Student: The target is an HPt domain-containing protein from Lunatimonas, with this sequence: MDKPDRHEKIYDLINLEEISGGSNEFIEQMILLFLDQAENTMKGMKQALDTGNIREIRNLAHQLKPSVDNIRVEELGKTIRQVEDLAENRPNSSDLPHQVSLAMEQLAELVGQLKRDFSSLL

The starting design is a 77-residue minibinder: SEKKKKLEQLLRLAKYMLKYPDQAEMFFIAYVKAYLKDPDDQEIKQFVEKIGEYYRKGGPKELKKLIKELEKEIEKE

Backbone model:
Amino acid sequence: MDKPDRHEKIYDLINLEEISGGSNEFIEQMILLFLDQAENTMKGMKQALDTGNIREIRNLAHQLKPSVDNIRVEELGKTIRQVEDLAENRPNSSDLPHQVSLAMEQLAELVGQLKRDFSSLL
Amino acid sequence: SEKKKKLEQLLRLAKYMLKYPDQAEMFFIAYVKAYLKDPDDQEIKQFVEKIGEYYRKGGPKELKKLIKELEKEIEKE
């Protein structure tokens, strides 16, 4: 509850700050674009699980991977790579639905942190 | 100068689009959206359009050419 969300961020902005050259406007637009991508990814993964669309699960994981890497979210980065690998190489594994659910949970937590940290944009 | 600062900003964008090809389109869109929050500035708009045009036409090779052109223009300023 009083867990230090602002003291234990699961992301960092060092890459975005370097790219922006100090432009807060660029960083803000990148965060807004990521939030949109994240919401679409969570919706898409839920729908793909519900319909058994393994190719879409793989595609969504693949597309999210560089965005997650750019803001350095270590645990989600590991999970999304596992999702991509399972969808590609072991699509019938019972681990795949579990890892997709974990990825969605971790992504929702990240979205929550970003929305709190950038609430003035919302 | 004001023009020099804008050219340096475009150079930085172009360099990072080249360095992170999987994110290049997102970087470009973020830059365009950040520009559109400010009053219309035709000089900035022209620079943004140049980066988009070079990226779409040839990707890395054209972006490297644009980087060299930007470096030359910055030296003139």

How does it sit?

Tutor: All the structures and binding outcomes here are computer predictions, with nothing measured. The binder's second helix lies across a largely hydrophobic patch formed by the target's Ile19, Phe26, Met30 and Leu33, with Pro66, Ser67 and Asn70 near one end. Its first helix reaches the target's Glu18 and Ile19.

Student: The first variant gives the binder asparagine in place of Tyr16, arginine in place of Lys33 and isoleucine in place of Glu43. True or false: it outperforms the starting design.

Tutor: True, it is predicted to, and it becomes the baseline for further edits. In the first helix, Tyr16 hydrogen-bonds to the target's Glu18, whereas the shorter asparagine bonds to the backbone of the target's Ile19. Arginine rests against the target's Gln29 as lysine does, and position 43 makes no lasting contact. The backbone bond may help, but no edit is isolated.

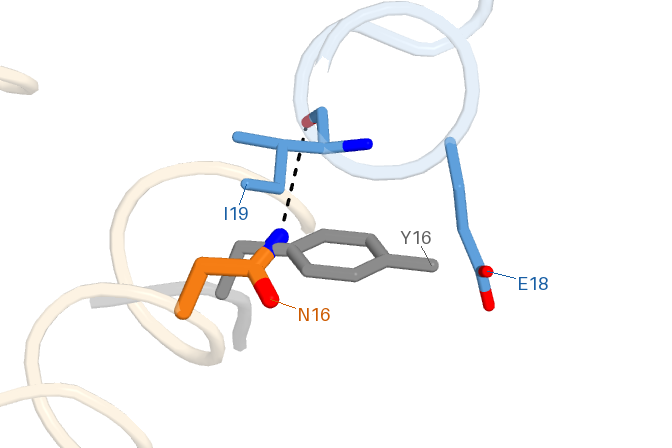
Asparagine in place of Tyr16 near the target's Glu18 and Ile19, with the old side chain gray, the new one orange and target residues blue. Throughout, dashed lines are the polar contacts of just the one model drawn; the discussion ignores those that don't recur across predictions.

Student: Would tryptophan in place of Gln23, with lysines in place of Met26 and Ala34, hurt the binder's grip?

Tutor: Yes, predicted binding weakens sharply, with no reliable placement on the target. The baseline's Gln23 hydrogen-bonds to the target's Ser67 and Asn70, while its Met26 nestles against the target's Met30 and Leu33. Bulk at the first site or charge at the second could be responsible.

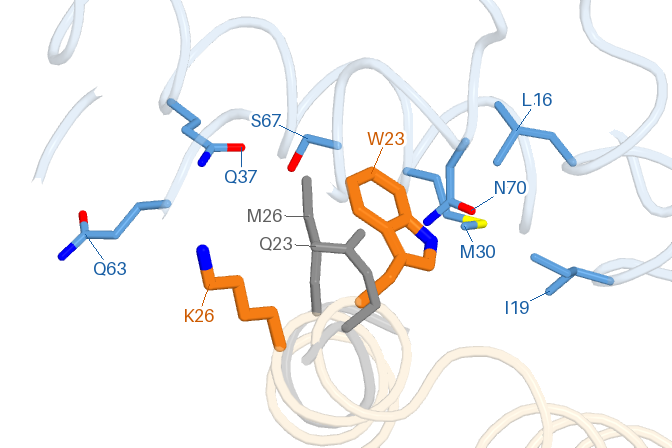
Tryptophan in place of Gln23 and lysine in place of Met26, with the target's Met30, Ser67 and Asn70.

Student: Is the binder better with valine in place of Phe27, asparagine in place of Ala30, phenylalanine in place of Tyr31 and serine in place of Ala34?

Tutor: No, it is predicted to be far poorer, and its position becomes uncertain. The binder's Phe27 spans the target's Ile19, Phe26, Met30 and Asn70, a reach valine probably lacks. Asparagine also puts a polar group where alanine meets hydrophobic surface.

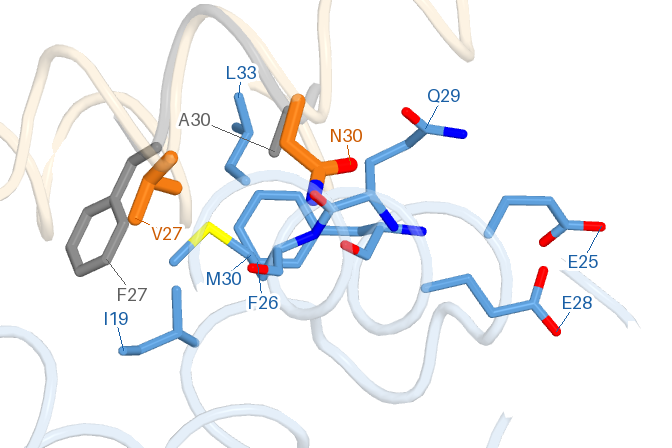
Valine in place of Phe27 and asparagine in place of Ala30, overlaid on the earlier pose by the target's Ile19, Phe26 and Met30.

Student: Take isoleucine in place of Gln23, valine in place of Phe27, phenylalanine in place of Ala30 and aspartate in place of Tyr31. Harmful or helpful?

Tutor: Very harmful in the prediction, which finds no convincing complex. The binder's Ala30 fits against the target's Phe26, Gln29 and Met30, where a ring may not have room, though any of the edits could contribute.

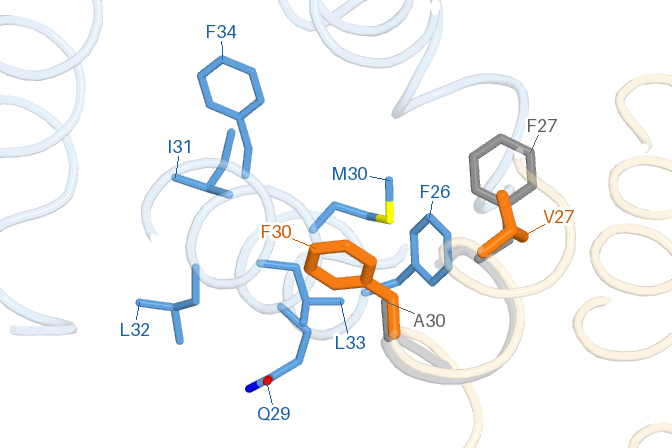
Phenylalanine in place of Ala30 and valine in place of Phe27, overlaid on the earlier pose by the target's Phe26, Gln29 and Met30.

Student: True or false: glutamine in place of Asp22, leucine in place of Phe27, valine in place of Ile29 and arginine in place of Ala30 beat the baseline.

Tutor: False, the variant is expected to fall far short, with no dependable pose. Leucine keeps the binder's position 27 hydrophobic but loses the flat ring, and arginine brings length and charge to alanine's close fit. Either might disrupt the packing around the target's Met30.

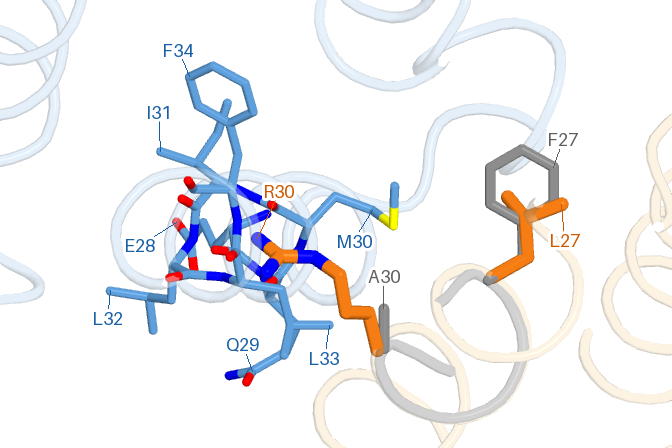
Arginine in place of Ala30 and leucine in place of Phe27, overlaid on the earlier pose by the target's Gln29, Met30 and Leu33.

Student: Would alanine in place of Gln9, valine in place of Asn16, serine in place of Phe27 and histidine in place of Ala34 loosen the grip?

Tutor: Yes, greatly, by prediction, and the binder finds no clear seat. Its Gln9 only grazes the target, so likelier causes are losing the asparagine's hydrogen bond, losing the phenylalanine ring, or crowding the target's Glu25 with histidine.

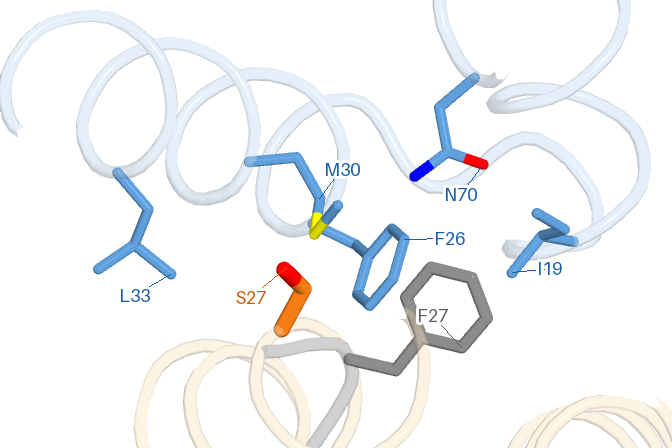
Serine in place of Phe27, overlaid on the earlier pose by the target's Ile19, Phe26 and Met30.

Student: Do aspartate in place of Asn16, phenylalanine in place of Met26 and histidine in place of Arg33 make a better binder?

Tutor: No, a much poorer one in the model, without a trustworthy pose. Aspartate cannot donate a hydrogen bond as asparagine can, and brings negative charge near the target's Glu18. Phenylalanine may also adapt less well than methionine to the target's Met30 and Leu33.

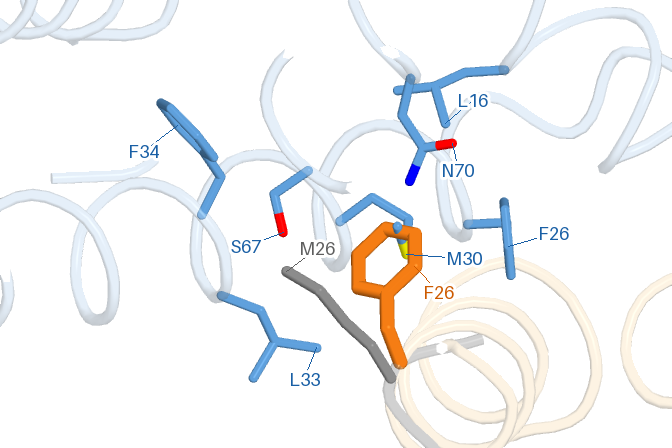
Phenylalanine in place of Met26, overlaid on the earlier pose by the target's Met30, Leu33 and Phe34.

Student: Is it harmful or helpful to put valine in place of both Arg12 and Ile29, tyrosine in place of Phe27 and glutamate in place of Arg33?

Tutor: The prediction is strongly harmful, leaving the docking unresolved. Tyrosine keeps the ring but adds a hydroxyl in mostly nonpolar surroundings. The binder also gives up Arg12, which hydrogen-bonds to the backbone of the target's Glu18, so the blame cannot be assigned.

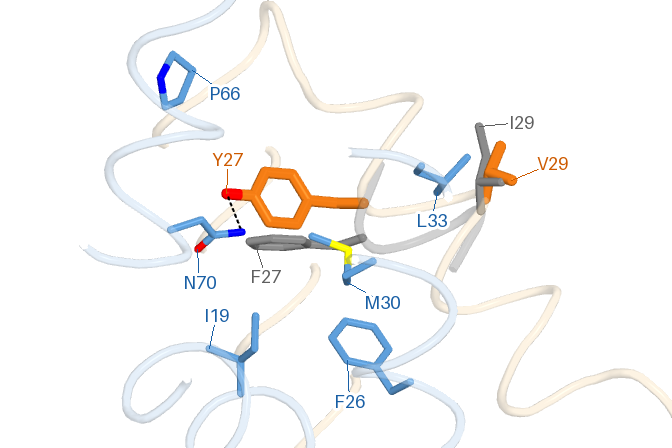
Tyrosine in place of Phe27 and valine in place of Ile29, with the target's Ile19, Phe26, Met30 and Leu33.

Student: True or false: serine in place of Arg12, glutamate in place of Asp22 and phenylalanine in place of Tyr31 outperform the baseline.

Tutor: False, the two are predicted to roughly tie, so the baseline stays. Serine bonds to the backbone of the target's Ile19, while the binder's Asn16 loses its bond there. Glutamate only brushes the target's Pro66, and phenylalanine keeps tyrosine's contact with the target's Phe26. These edge positions seem to have some latitude.

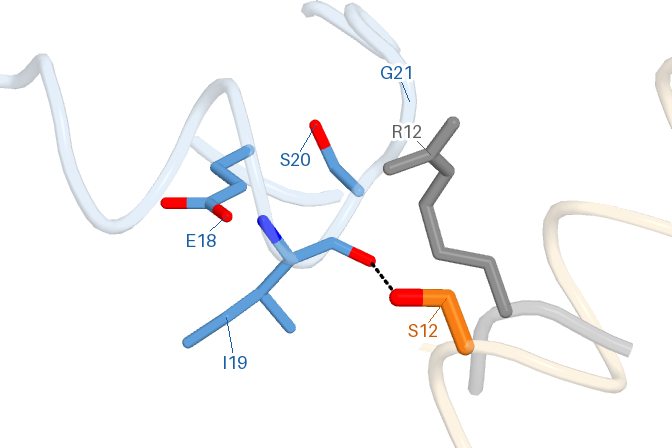
Serine in place of Arg12, beside the target's Glu18, Ile19, Ser20 and Gly21.

Student: Would glutamine in place of Arg12, isoleucine in place of Phe27 and proline in place of Ala34 hurt?

Tutor: Yes, modelled binding drops steeply and no pose is credible. Since the binder can manage without Arg12, I suspect the other edits: isoleucine removes the ring from the hydrophobic patch, and proline may distort the helix facing the target's Glu25.

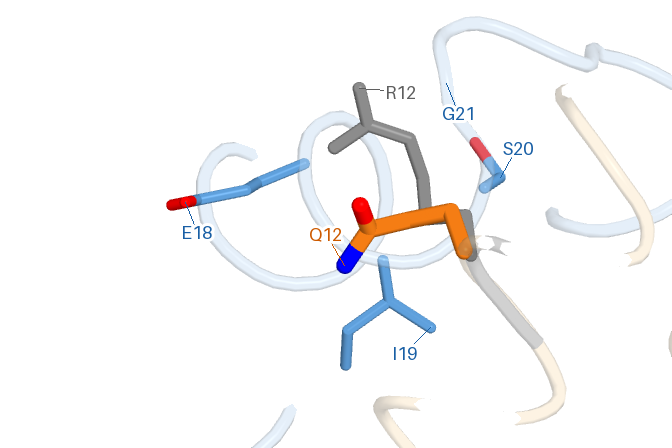
Glutamine in place of Arg12, overlaid on the earlier pose by the target's Glu18, Ile19 and Gly21.

Student: Is the version with only methionine in place of Gln23 a better binder?

Tutor: Yes, it is the better predicted binder and becomes the baseline. Glutamine's hydrogen bonds to the target's Ser67 and Asn70 disappear, and methionine packs against both, along with Pro66. Exposed hydrogen bonds compete with water, so a flexible nonpolar chain covering that surface plausibly gains more.

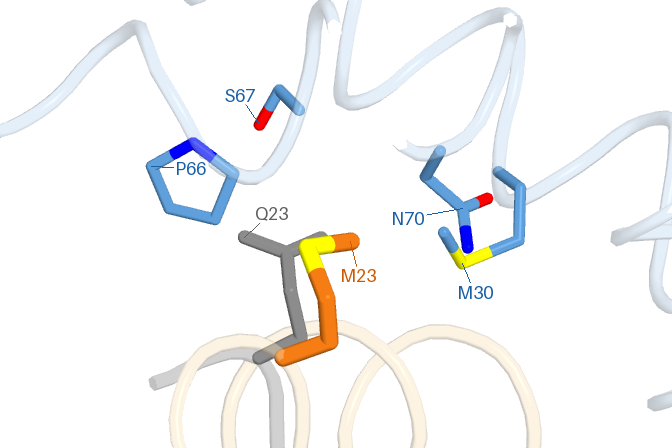
Methionine in place of Gln23, with the target's Pro66, Ser67 and Asn70.

Student: How about glutamine in place of Asp22, phenylalanine in place of Met26 and isoleucine in place of Phe27: harmful or helpful?

Tutor: Very harmful to the computed complex. Isoleucine touches only the target's Ile19, giving up its Phe26 and Met30. The new phenylalanine adds contact with the target's Gln37, and the binder's Lys19 gains a salt bridge to the target's Glu18, but these apparently cannot replace the central packing.

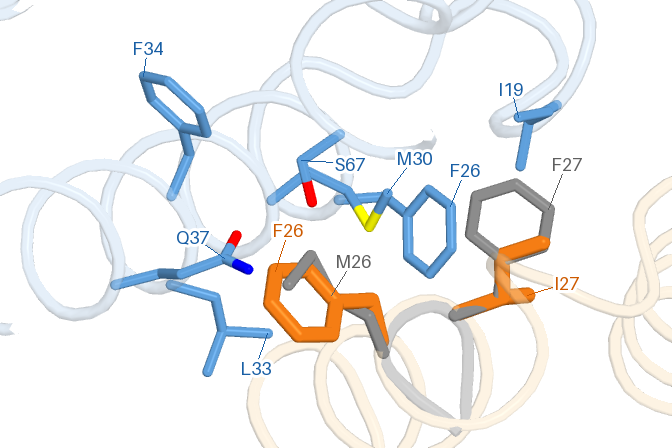
Phenylalanine in place of Met26 and isoleucine in place of Phe27, with the target's Ile19, Phe26, Met30 and Gln37.

Student: True or false: histidines in place of Tyr31 and Tyr35, phenylalanine in place of Glu49 and glutamate in place of Tyr54 beat the baseline.

Tutor: True, according to the prediction, and all are carried forward. The binder's His31 still meets the target's Phe26, and its Ala34 now does too. Its His35 only skims the target's Ser23, where tyrosine makes a hydrogen bond, and the third-helix edits make no stable contact. Smaller rings may let the helix settle closer, but the contacts do not clearly explain the gain.

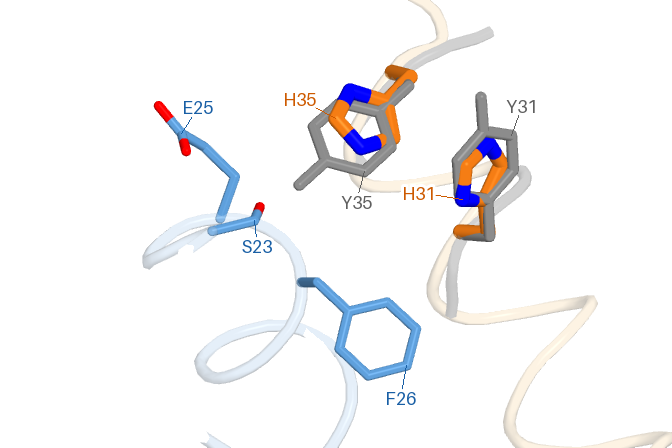
Histidines in place of Tyr35 and Tyr31, with the target's Ser23, Glu25 and Phe26.

Student: Would threonine in place of Ile29, proline in place of Gln42, leucine in place of Lys45 and glutamate in place of Gln46 weaken the grip?

Tutor: No, they are expected to improve it, giving a new baseline. Threonine, branched like isoleucine, keeps the contact with the target's Leu33. The rest lie in the binder's third helix, without persistent target contacts, so the interface leaves this gain unexplained.

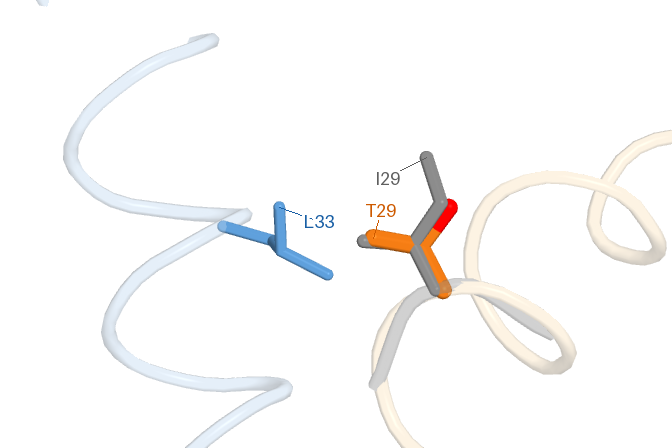
Threonine in place of Ile29, beside the target's Leu33.

Student: Is the binder better with tyrosine in place of Asp22, alanine in place of Met23, isoleucine in place of Met26 and aspartate in place of Arg33?

Tutor: No, it is modelled as far poorer, and it docks differently. The binder's positions 22 and 23 leave the target's Pro66 for the area around its Gln29, isoleucine meets the target's Phe26 instead of Met30 and Leu33, and aspartate has no firm contact. The two methionines may help hold the helix in register.

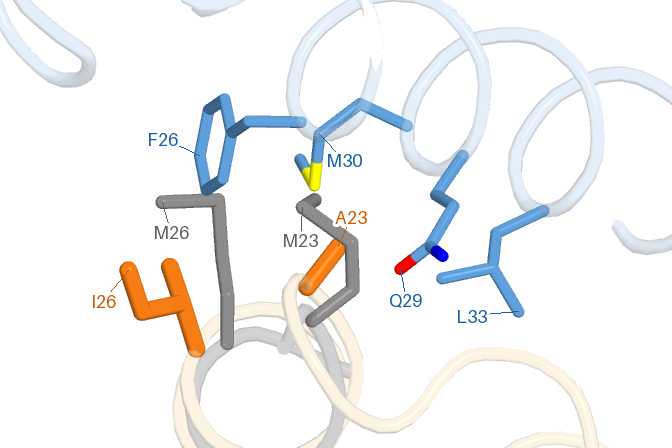
Alanine in place of Met23 and isoleucine in place of Met26, with the old binder overlaid on the new pose by the target's Phe26, Gln29 and Met30.

Student: Is serine in place of Phe27, by itself, harmful or helpful?

Tutor: Severely harmful in the model, which can no longer place the binder with confidence. A small polar side chain presumably cannot cover the target's Ile19, Phe26 and Met30. This edit suffices alone, suggesting that losing the phenylalanine also costs the earlier variants that replace it.

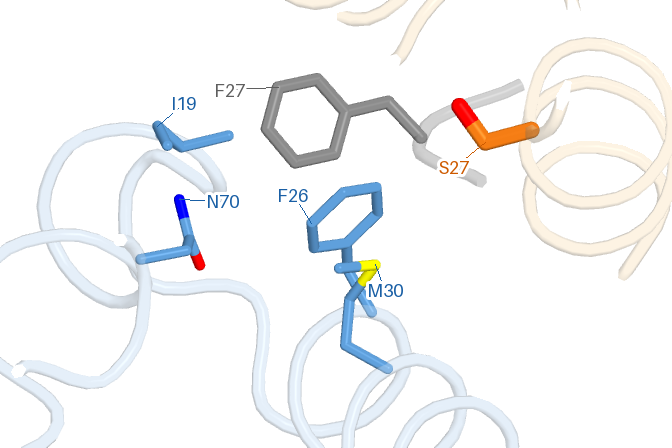
Serine in place of Phe27, overlaid on the earlier pose by the target's Ile19, Phe26, Met30 and Asn70.

Student: Which design comes out best overall?

Tutor: The variant that introduces Thr29, which includes every edit carried forward. It is predicted to bind far better than the start, with a confident interface in which its His35 does hydrogen-bond to the target's Ser23. Its sequence is: SEKKKKLEQLLRLAKNMLKYPDMAEMFFTAHVRAHLKDPDDPIILEFVFKIGEEYRKGGPKELKKLIKELEKEIEKE

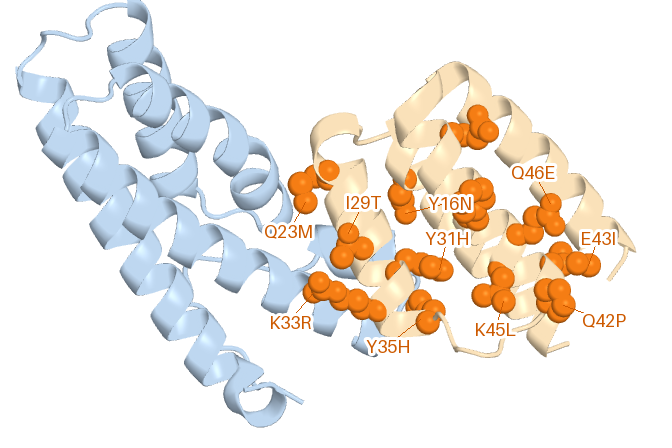
The final complex, with the target pale blue, the binder pale orange and side chains that differ from the start as orange spheres.

Student: So what does this target want from a binder?

Tutor: The predictions favor phenylalanine at binder position 27, against the target's Ile19, Phe26 and Met30, and methionine at 23, over the target's Pro66, Ser67 and Asn70. Those choices rest on single edits. Combined edits suggest keeping flexible methionine at 26 and small alanines at 30 and 34. At the edges, the favored designs have a hydrogen-bonding residue at 12 or 16 reaching the target's backbone, and a ring at 31 beside the target's Phe26. They argue for avoiding any of the tried replacements for the binder's Phe27, even tyrosine or leucine, and, less certainly, bulk or charge at 26, 30 and 34.